# A Nanobody on the Surface of Acyl Carrier Protein

The surface I studied was a patch of loops and short helical stretches on an acyl carrier protein from Pseudomonadota. It was rich in aspartates, with an exposed tyrosine and isoleucine among them and arginines along one edge. A nanobody covered it using all three CDR loops. Every structure and outcome here came from computer prediction, and none from an experiment.

The target sequence: MSDTPIRDTVLRALGEAVPDADVGHLDPDRRLRDQLDYFDSIDFLNFVEGLHKAFNLDIPERDYPQLATLAGCIDYLQTRLAAR

The starting nanobody: QVQLQESGGGLEQAGDSLRLSCAASGLTEDVLLSGWFRQAPGKEREFVAYIKSRNGRKYYTNSVKGRFTISRDNAKNTVYLQMNSLKPEDTAVYYCAREVQYRVGGLVESEFYWGQGTQVTVSS

Computed backbone of the complex, before any changes:
Amino acid sequence: MSDTPIRDTVLRALGEAVPDADVGHLDPDRRLRDQLDYFDSIDFLNFVEGLHKAFNLDIPERDYPQLATLAGCIDYLQTRLAAR
Amino acid sequence: QVQLQESGGGLEQAGDSLRLSCAASGLTEDVLLSGWFRQAPGKEREFVAYIKSRNGRKYYTNSVKGRFTISRDNAKNTVYLQMNSLKPEDTAVYYCAREVQYRVGGLVESEFYWGQGTQVTVSS
Repeated sequence: MSDTPIRDTVLRALGEAVPDADVGHLDPDRRLRDQLDYFDSIDFLNFVEGLHKAFNLDIPERDYPQLATLAGCIDYLQTRLAAR
Repeated sequence: QVQLQESGGGLEQAGDSLRLSCAASGLTEDVLLSGWFRQAPGKEREFVAYIKSRNGRKYYTNSVKGRFTISRDNAKNTVYLQMNSLKPEDTAVYYCAREVQYRVGGLVESEFYWGQGTQVTVSS
């Protein structure tokens, strides 16, 4: 299963939520908040809204812990998109 | 420990102005955002305005754009909400909030701190 289009879309949504972030050098297994300076709760909510719009996919709050890393975001979205 | 204290609430007439203040004490960690929320009777608490620490940009809920201005005085650890052209629908308890980050080992965590609230009542 290819994750490149999903990964690129996730990075675009993240870059829109934190426009001054360097999203090209993220470690996919580290938490986003540990790699992004001053990543606040509103940035995260804007990121999730960006994913919701990009994938036309409701992301409930109970699932937010699965979005803590880039790899987690990709895996979550792969699973959710495959199930629909 | 972080403590936030709002002040400046009161009873106003529609069209009047009011300035809220929120002084912080015990703030020794990095602040991610500083803001104001409000809760009207029978409604959920809603965001009003906030300032992001990273870039200093200010954000407002649509119903207050052009009327309310958030600002801060870092020397006093104080955040302000200037409320102009008040409307009866602005009636609420106003809470200031700070999201503060801190480090536990090599990990970054955050926590929201809230004031106790100040009542703003706007009569028509």

I numbered each chain sequentially, without an antibody numbering scheme. At the start, the binder's CDR1 and CDR2 lay over the target's Y38, D40 and I42, while CDR3 reached S41, R31 and R33. A script chose the swaps, and each design was compared with the parent sequence, meaning the best one up to that point.

## Around the target's D40 and S41

The first design was K52Y, in CDR2, where the lysine formed salt bridges with the target's D40 and D43. With K52Y introduced, the predicted affinity fell. The variant had no reliable placement on the target. Tyrosine carries no charge, so I inferred that the aspartates had lost a useful partner.

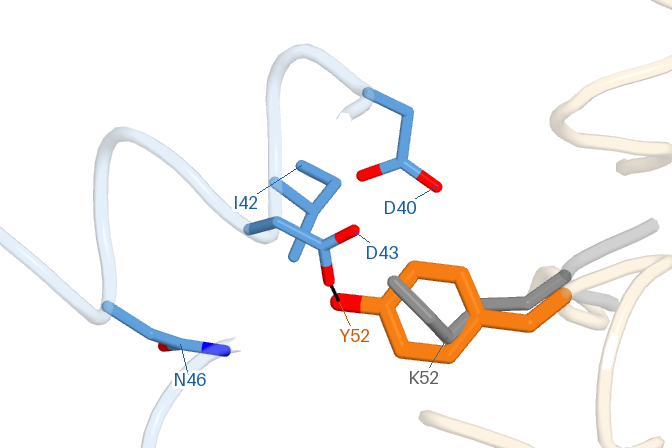
K52Y near the target's D40, I42 and D43, with the old side chain gray, the new one orange and target residues blue. Only one of the repeated predictions is pictured each time, with dashes for its possible hydrogen bonds; the text follows the consensus of the predictions, so the two can differ.

Next came L33M with V108W. The binder's L33, in CDR1, rested against the target's D40 and I42, and its V108, in CDR3, made backbone hydrogen bonds to R31 and D34. This variant was expected to lose affinity. Its position was uncertain, and either the flexible methionine or the bulky tryptophan could have been responsible.

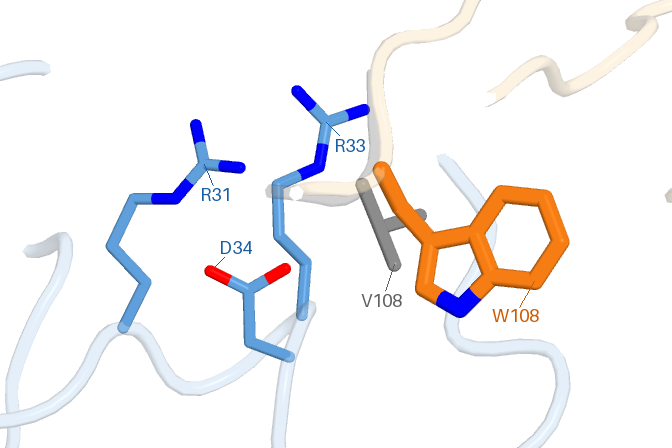
V108W beside the target's R31, R33 and D34.

E99N and S110D both changed CDR3. The binder's E99 lay against the target's D40, despite their like charges, and hydrogen-bonded to the side chain and backbone of S41, which S110 only grazed. My guess from the prediction was that the pair greatly weakened binding. No convincing complex emerged. Asparagine may have been too short to reach S41, though the added aspartate could also have hurt.

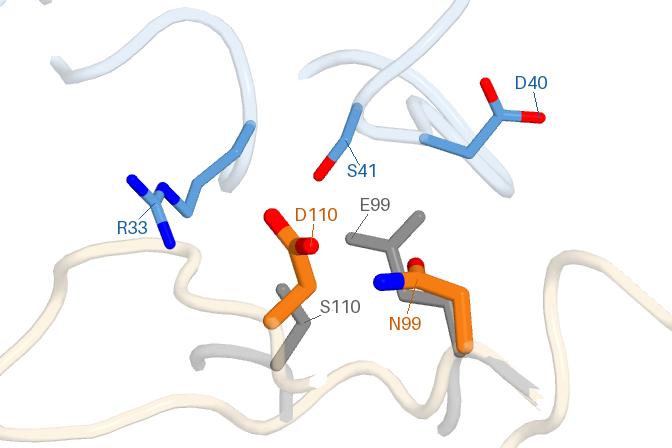
E99N and S110D, laid onto the earlier design's pose, with the target's R33, D40 and S41.

F112W enlarged a CDR3 ring that leaned on the target's S41. In the model, this variant probably bound more strongly, and it became the parent sequence. Yet the tryptophan only brushed S41, so the contacts did not explain the gain.

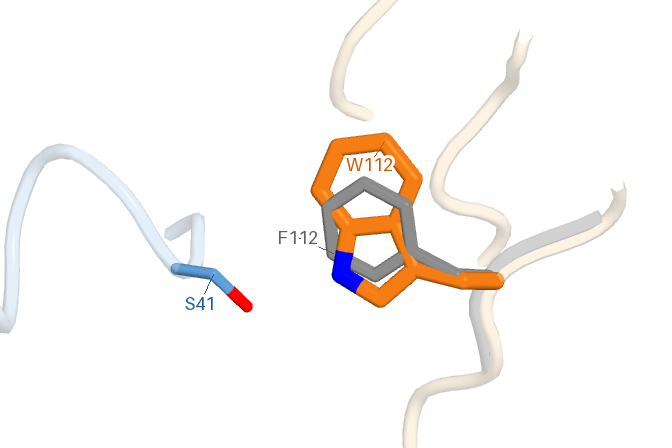
F112W next to the target's S41.

L33Y and L107T followed. The binder's L33 sat against the target's D40 and I42, and L107, in CDR3, now just skimmed R31 and D34. Against the parent sequence, the variant lost heavily on predicted affinity. It found no settled orientation. A tyrosine might have crowded the space beside I42, but I could not separate that from the threonine's effect.

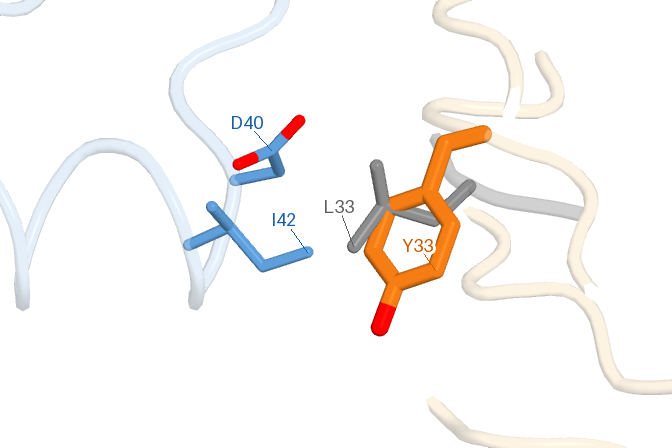
L33Y beside the target's D40 and I42.

## The flanks at Y38 and R31

Another design joined D30T with L107G. The binder's D30, in CDR1, lay against the target's Y38, and L107 had little hold on R31 and D34. Computed affinity came out higher, and both swaps were carried forward. T30 still met Y38, and G107 remained a marginal contact. Shedding a negative charge near an acidic surface could have helped, as could glycine's flexibility, but neither swap was tested alone.

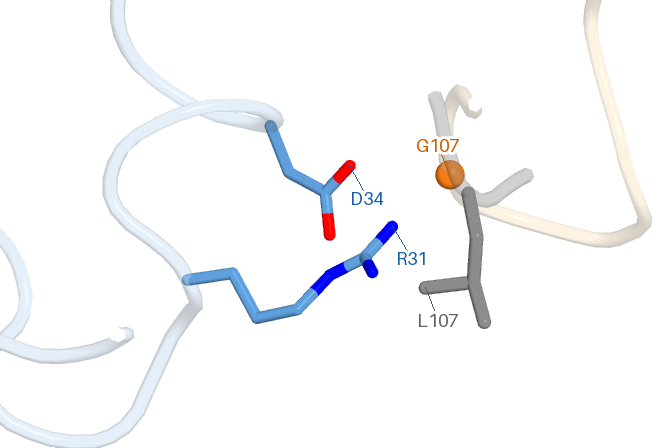
L107G near the target's R31 and D34.

S110K replaced a CDR3 serine that, in this parent sequence, grazed the target's R33. With the lysine introduced, modelled affinity dropped. K110 brushed R33, F39, D40 and S41 without forming a salt bridge, and the binder's V108 lost its contact with R33. The long, positive side chain seemed to disturb its neighbors while gaining no firm partner.

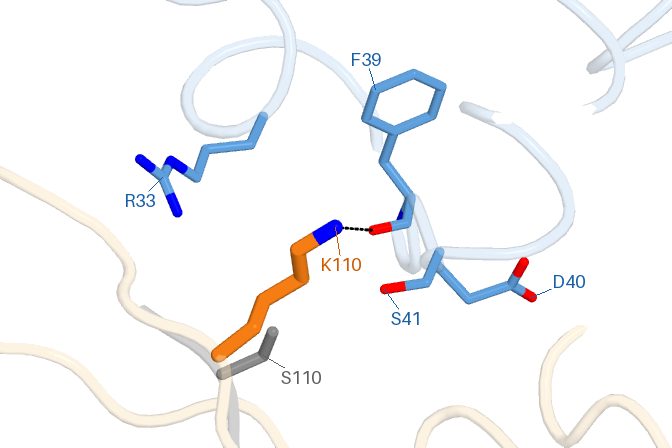
S110K among the target's R33, F39, D40 and S41.

L32V and E99D shortened two binder side chains. L32, in CDR1, nestled against the target's Y38 and D40, while E99 lay by D40 and hydrogen-bonded to S41. The variant was predicted to lose a great deal of affinity. Its placement was unresolved. Both swaps preserved the chemical character, which suggested that reach or shape mattered at one or both positions.

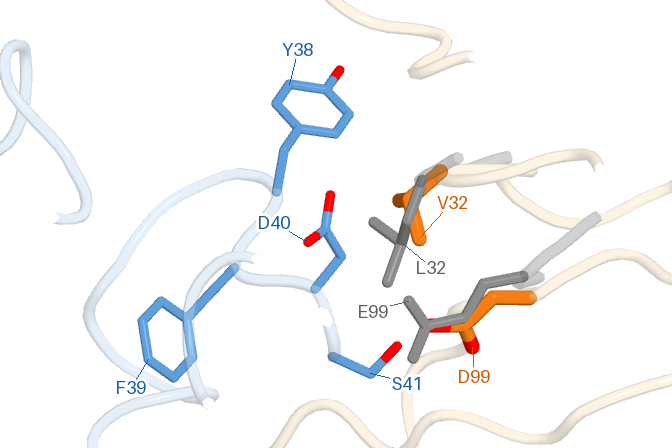
E99D and L32V with the target's Y38, F39, D40 and S41.

Then came L33I with G107D, changing the binder's leucine at the target's D40 and I42 and its glycine near R31 and D34. My reading of the model was that binding was essentially unchanged, so the parent sequence stayed. I33 kept the leucine's contacts. D107 gained a salt bridge to R31 but also approached the negative D34, and those effects may have cancelled.

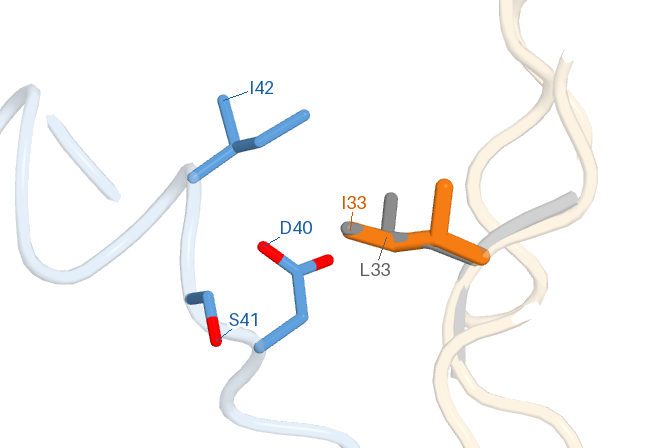
L33I beside the target's D40, S41 and I42.

## The aspartates and the Y38 ring

K52H and R54V altered CDR2. The binder's K52 paired with the target's D40 and D43, while R54 now paired with D20 and D43 and lay against Y38. By the prediction, this variant probably bound far less strongly. The model could not place it with confidence. Histidine is mostly neutral at physiological pH and valine is uncharged, so the loop had likely lost its attraction to these aspartates.

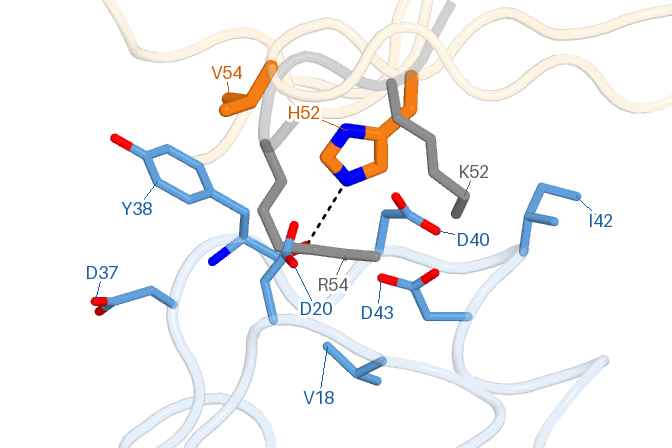
R54V and K52H facing the target's D20, Y38, D40 and D43.

T30I and L32F added hydrophobic bulk to CDR1, where both original residues touched the target's Y38 and L32 also met D40. Against the parent sequence, this design lost by a wide margin on computed affinity. No dependable arrangement appeared. There may have been too little room around Y38 for one or both replacements.

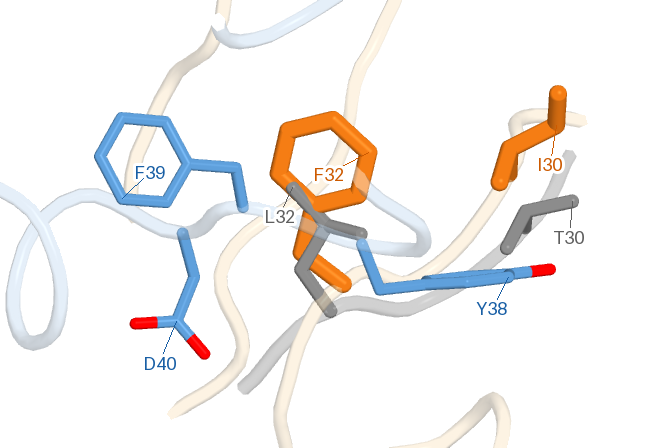
L32F and T30I near the target's Y38, F39 and D40.

L32Y came with G107T, replacing the binder's leucine at the target's Y38 and D40 and the glycine that skirted R31 and D34. Predicted affinity was much lower, and the binding geometry was again uncertain. Smaller and larger residues at binder position 32 had now both accompanied large losses. That hinted at a close fit for leucine, although every case included a second swap.

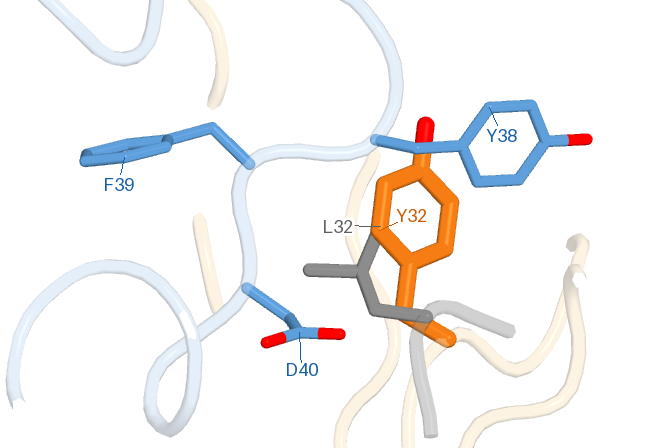
L32Y near the target's Y38, F39 and D40.

E99H was combined with V108W. The binder's E99 hydrogen-bonded to the target's S41 beside D40, and V108 bonded through its backbone to R31 and D34 while resting on R33. With these introduced, the predicted affinity fell sharply. No trustworthy complex was found. Histidine may not have reproduced glutamate's hydrogen bonds, but the tryptophan had also appeared in an earlier loss.

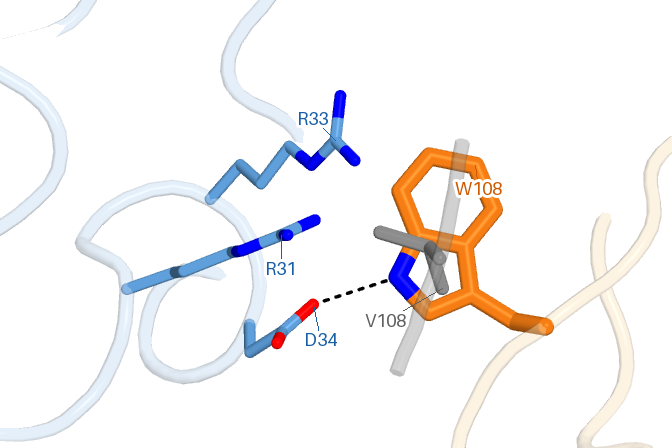
V108W with the target's R31, R33 and D34.

R54V was then tried alone, removing the binder arginine that met the target's D20, D43 and Y38. The variant was expected to lose affinity. Valine still touched Y38, but the salt bridges vanished, as did the contact between the binder's S53 and Y38. Hydrophobic contact apparently could not replace the arginine's charge and reach.

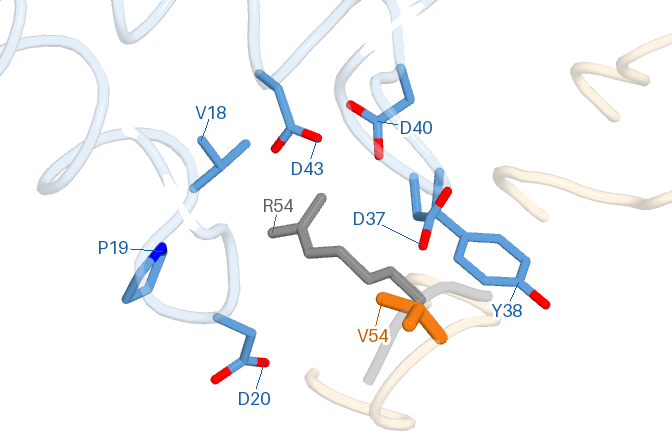
R54V near the target's D20, Y38 and D43.

## The R31 to D37 edge and the I42 patch

V31P and V108R arrived together. The binder's V31, in CDR1, grazed the target's Y38, and V108 held R31 and D34 by backbone hydrogen bonds and touched R33. My guess, going by the model, was that they weakened binding. R108 kept those bonds, added others to the backbone of R33 and L36, and formed a salt bridge with D37. However, P31 had no lasting contact, and the binder's S53 lost Y38. Disruption around that ring may have outweighed the arginine's gains.

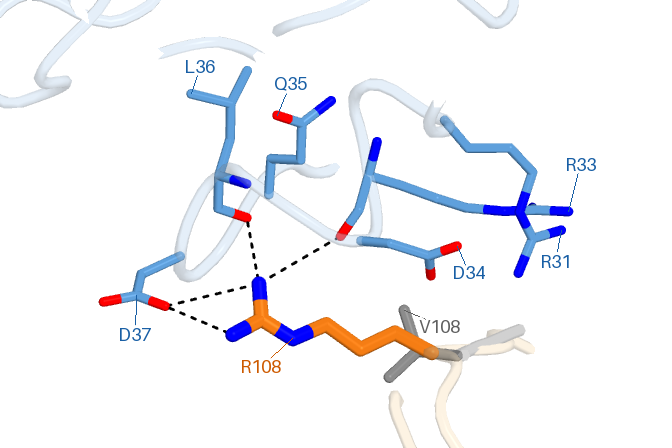
V108R along the target's R31, R33, D34, L36 and D37.

L33M returned with G107R, changing the binder's leucine against the target's D40 and I42 and its glycine near R31 and D34. In the prediction, this variant probably bound much less strongly. M33 made only glancing contacts, R107 pressed against the like-charged R31, and the binder's R54 lost its salt bridge to D43. Looser packing and repulsion were both plausible causes.

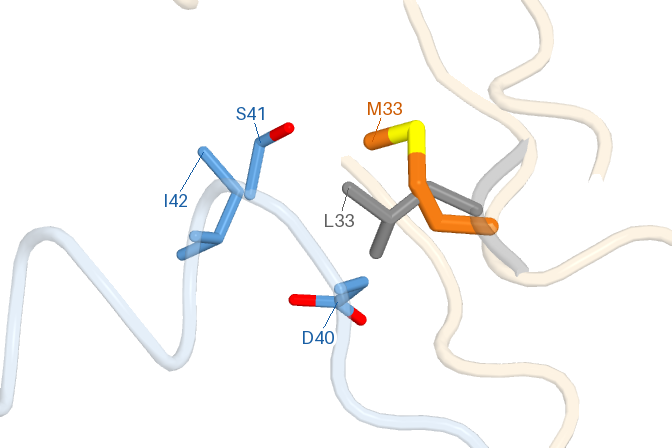
L33M beside the target's D40, S41 and I42.

L33I was next paired with R57N. The binder's L33 lay on the target's D40 and I42, whereas R57, in CDR2, had no consistent target contact. Against the parent sequence, the variant won on predicted affinity, and both swaps were kept. I33 met the same residues as leucine, and N57 stayed clear of the target. The contacts offered no explanation, and neither swap could take the credit alone.

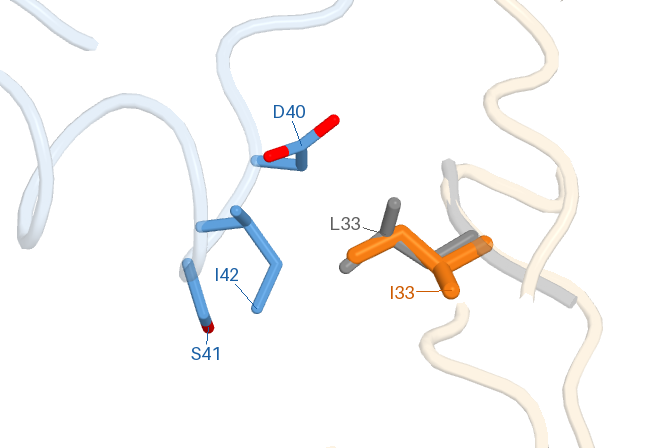
L33I with the target's D40, S41 and I42.

R103K and V108L were conservative CDR3 swaps. The binder's R103 had no persistent contact, while V108 touched the target's R33 and made backbone bonds to R31 and D34. Computed affinity was similar, and the parent sequence stood. K103 remained unengaged, and L108 kept the bonds but lost the R33 contact, suggesting that the backbone did most of the work there.

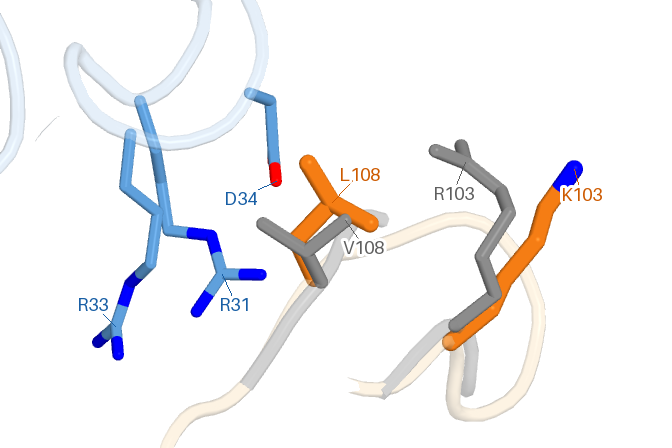
V108L and R103K, with the target's R31, R33 and D34.

V108L was also paired with E29G. The binder's E29, in CDR1, had no stable target contact, and V108 again met R31, R33 and D34. With both introduced, the predicted affinity held steady, and neither was adopted. G29 stayed off the target, and L108 again preserved the backbone bonds, consistent with some tolerance at both positions.

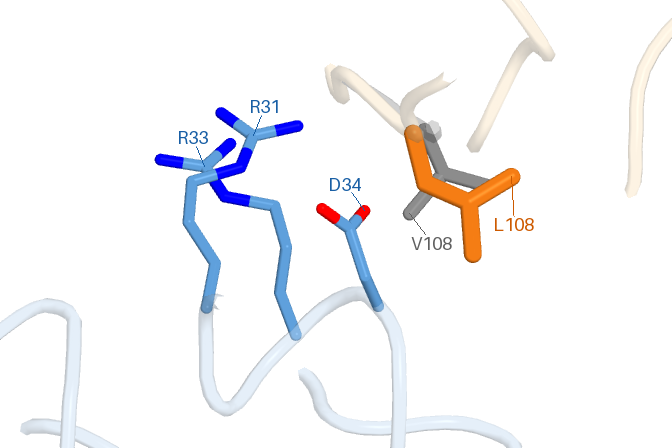
V108L beside the target's R31, R33 and D34.

## The whole interface

The best design carried D30T, L33I, R57N, L107G and F112W. It was predicted to bind far better than the start, with moderate confidence in the interface.

Its sequence: QVQLQESGGGLEQAGDSLRLSCAASGLTETVLISGWFRQAPGKEREFVAYIKSRNGNKYYTNSVKGRFTISRDNAKNTVYLQMNSLKPEDTAVYYCAREVQYRVGGGVESEWYWGQGTQVTVSS

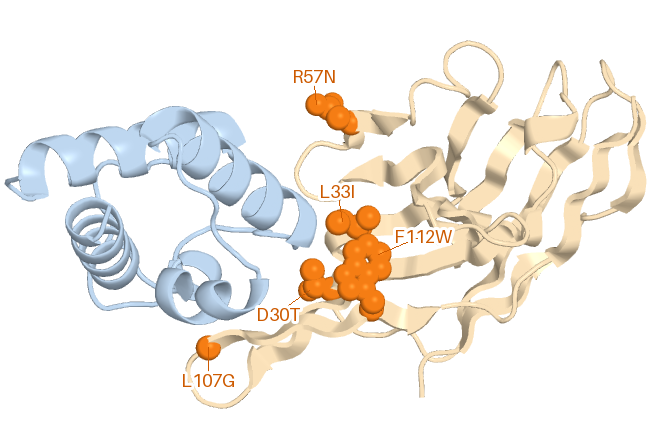
The final complex, with the target pale blue, the binder pale orange and side chains that differed from the start as orange spheres.

The predictions favored long, positive side chains facing the target's aspartates: the binder's K52 at D40 and D43, and R54 at D20 and D43, also touching V18 and Y38. Beside them, they favored compact contacts, with T30, L32 and S53 around the target's Y38, and I33 and Y50 on I42.

In CDR3, the favored design had E99 and W112 hydrogen-bonded to the target's S41, and E109 paired with R31 and R33. Valine or leucine at binder position 108 preserved the backbone bonds to R31 and D34, and glycine served at 107. Y50, S53 and E109 were never varied, so their roles rested on contacts alone.

The clearest things to avoid were removing the positive charge at binder position 52 or 54 and placing lysine at 110. Evidence from paired swaps also argued against replacing L32 or E99, and against methionine or tyrosine at 33, threonine or arginine at 107, and tryptophan at 108.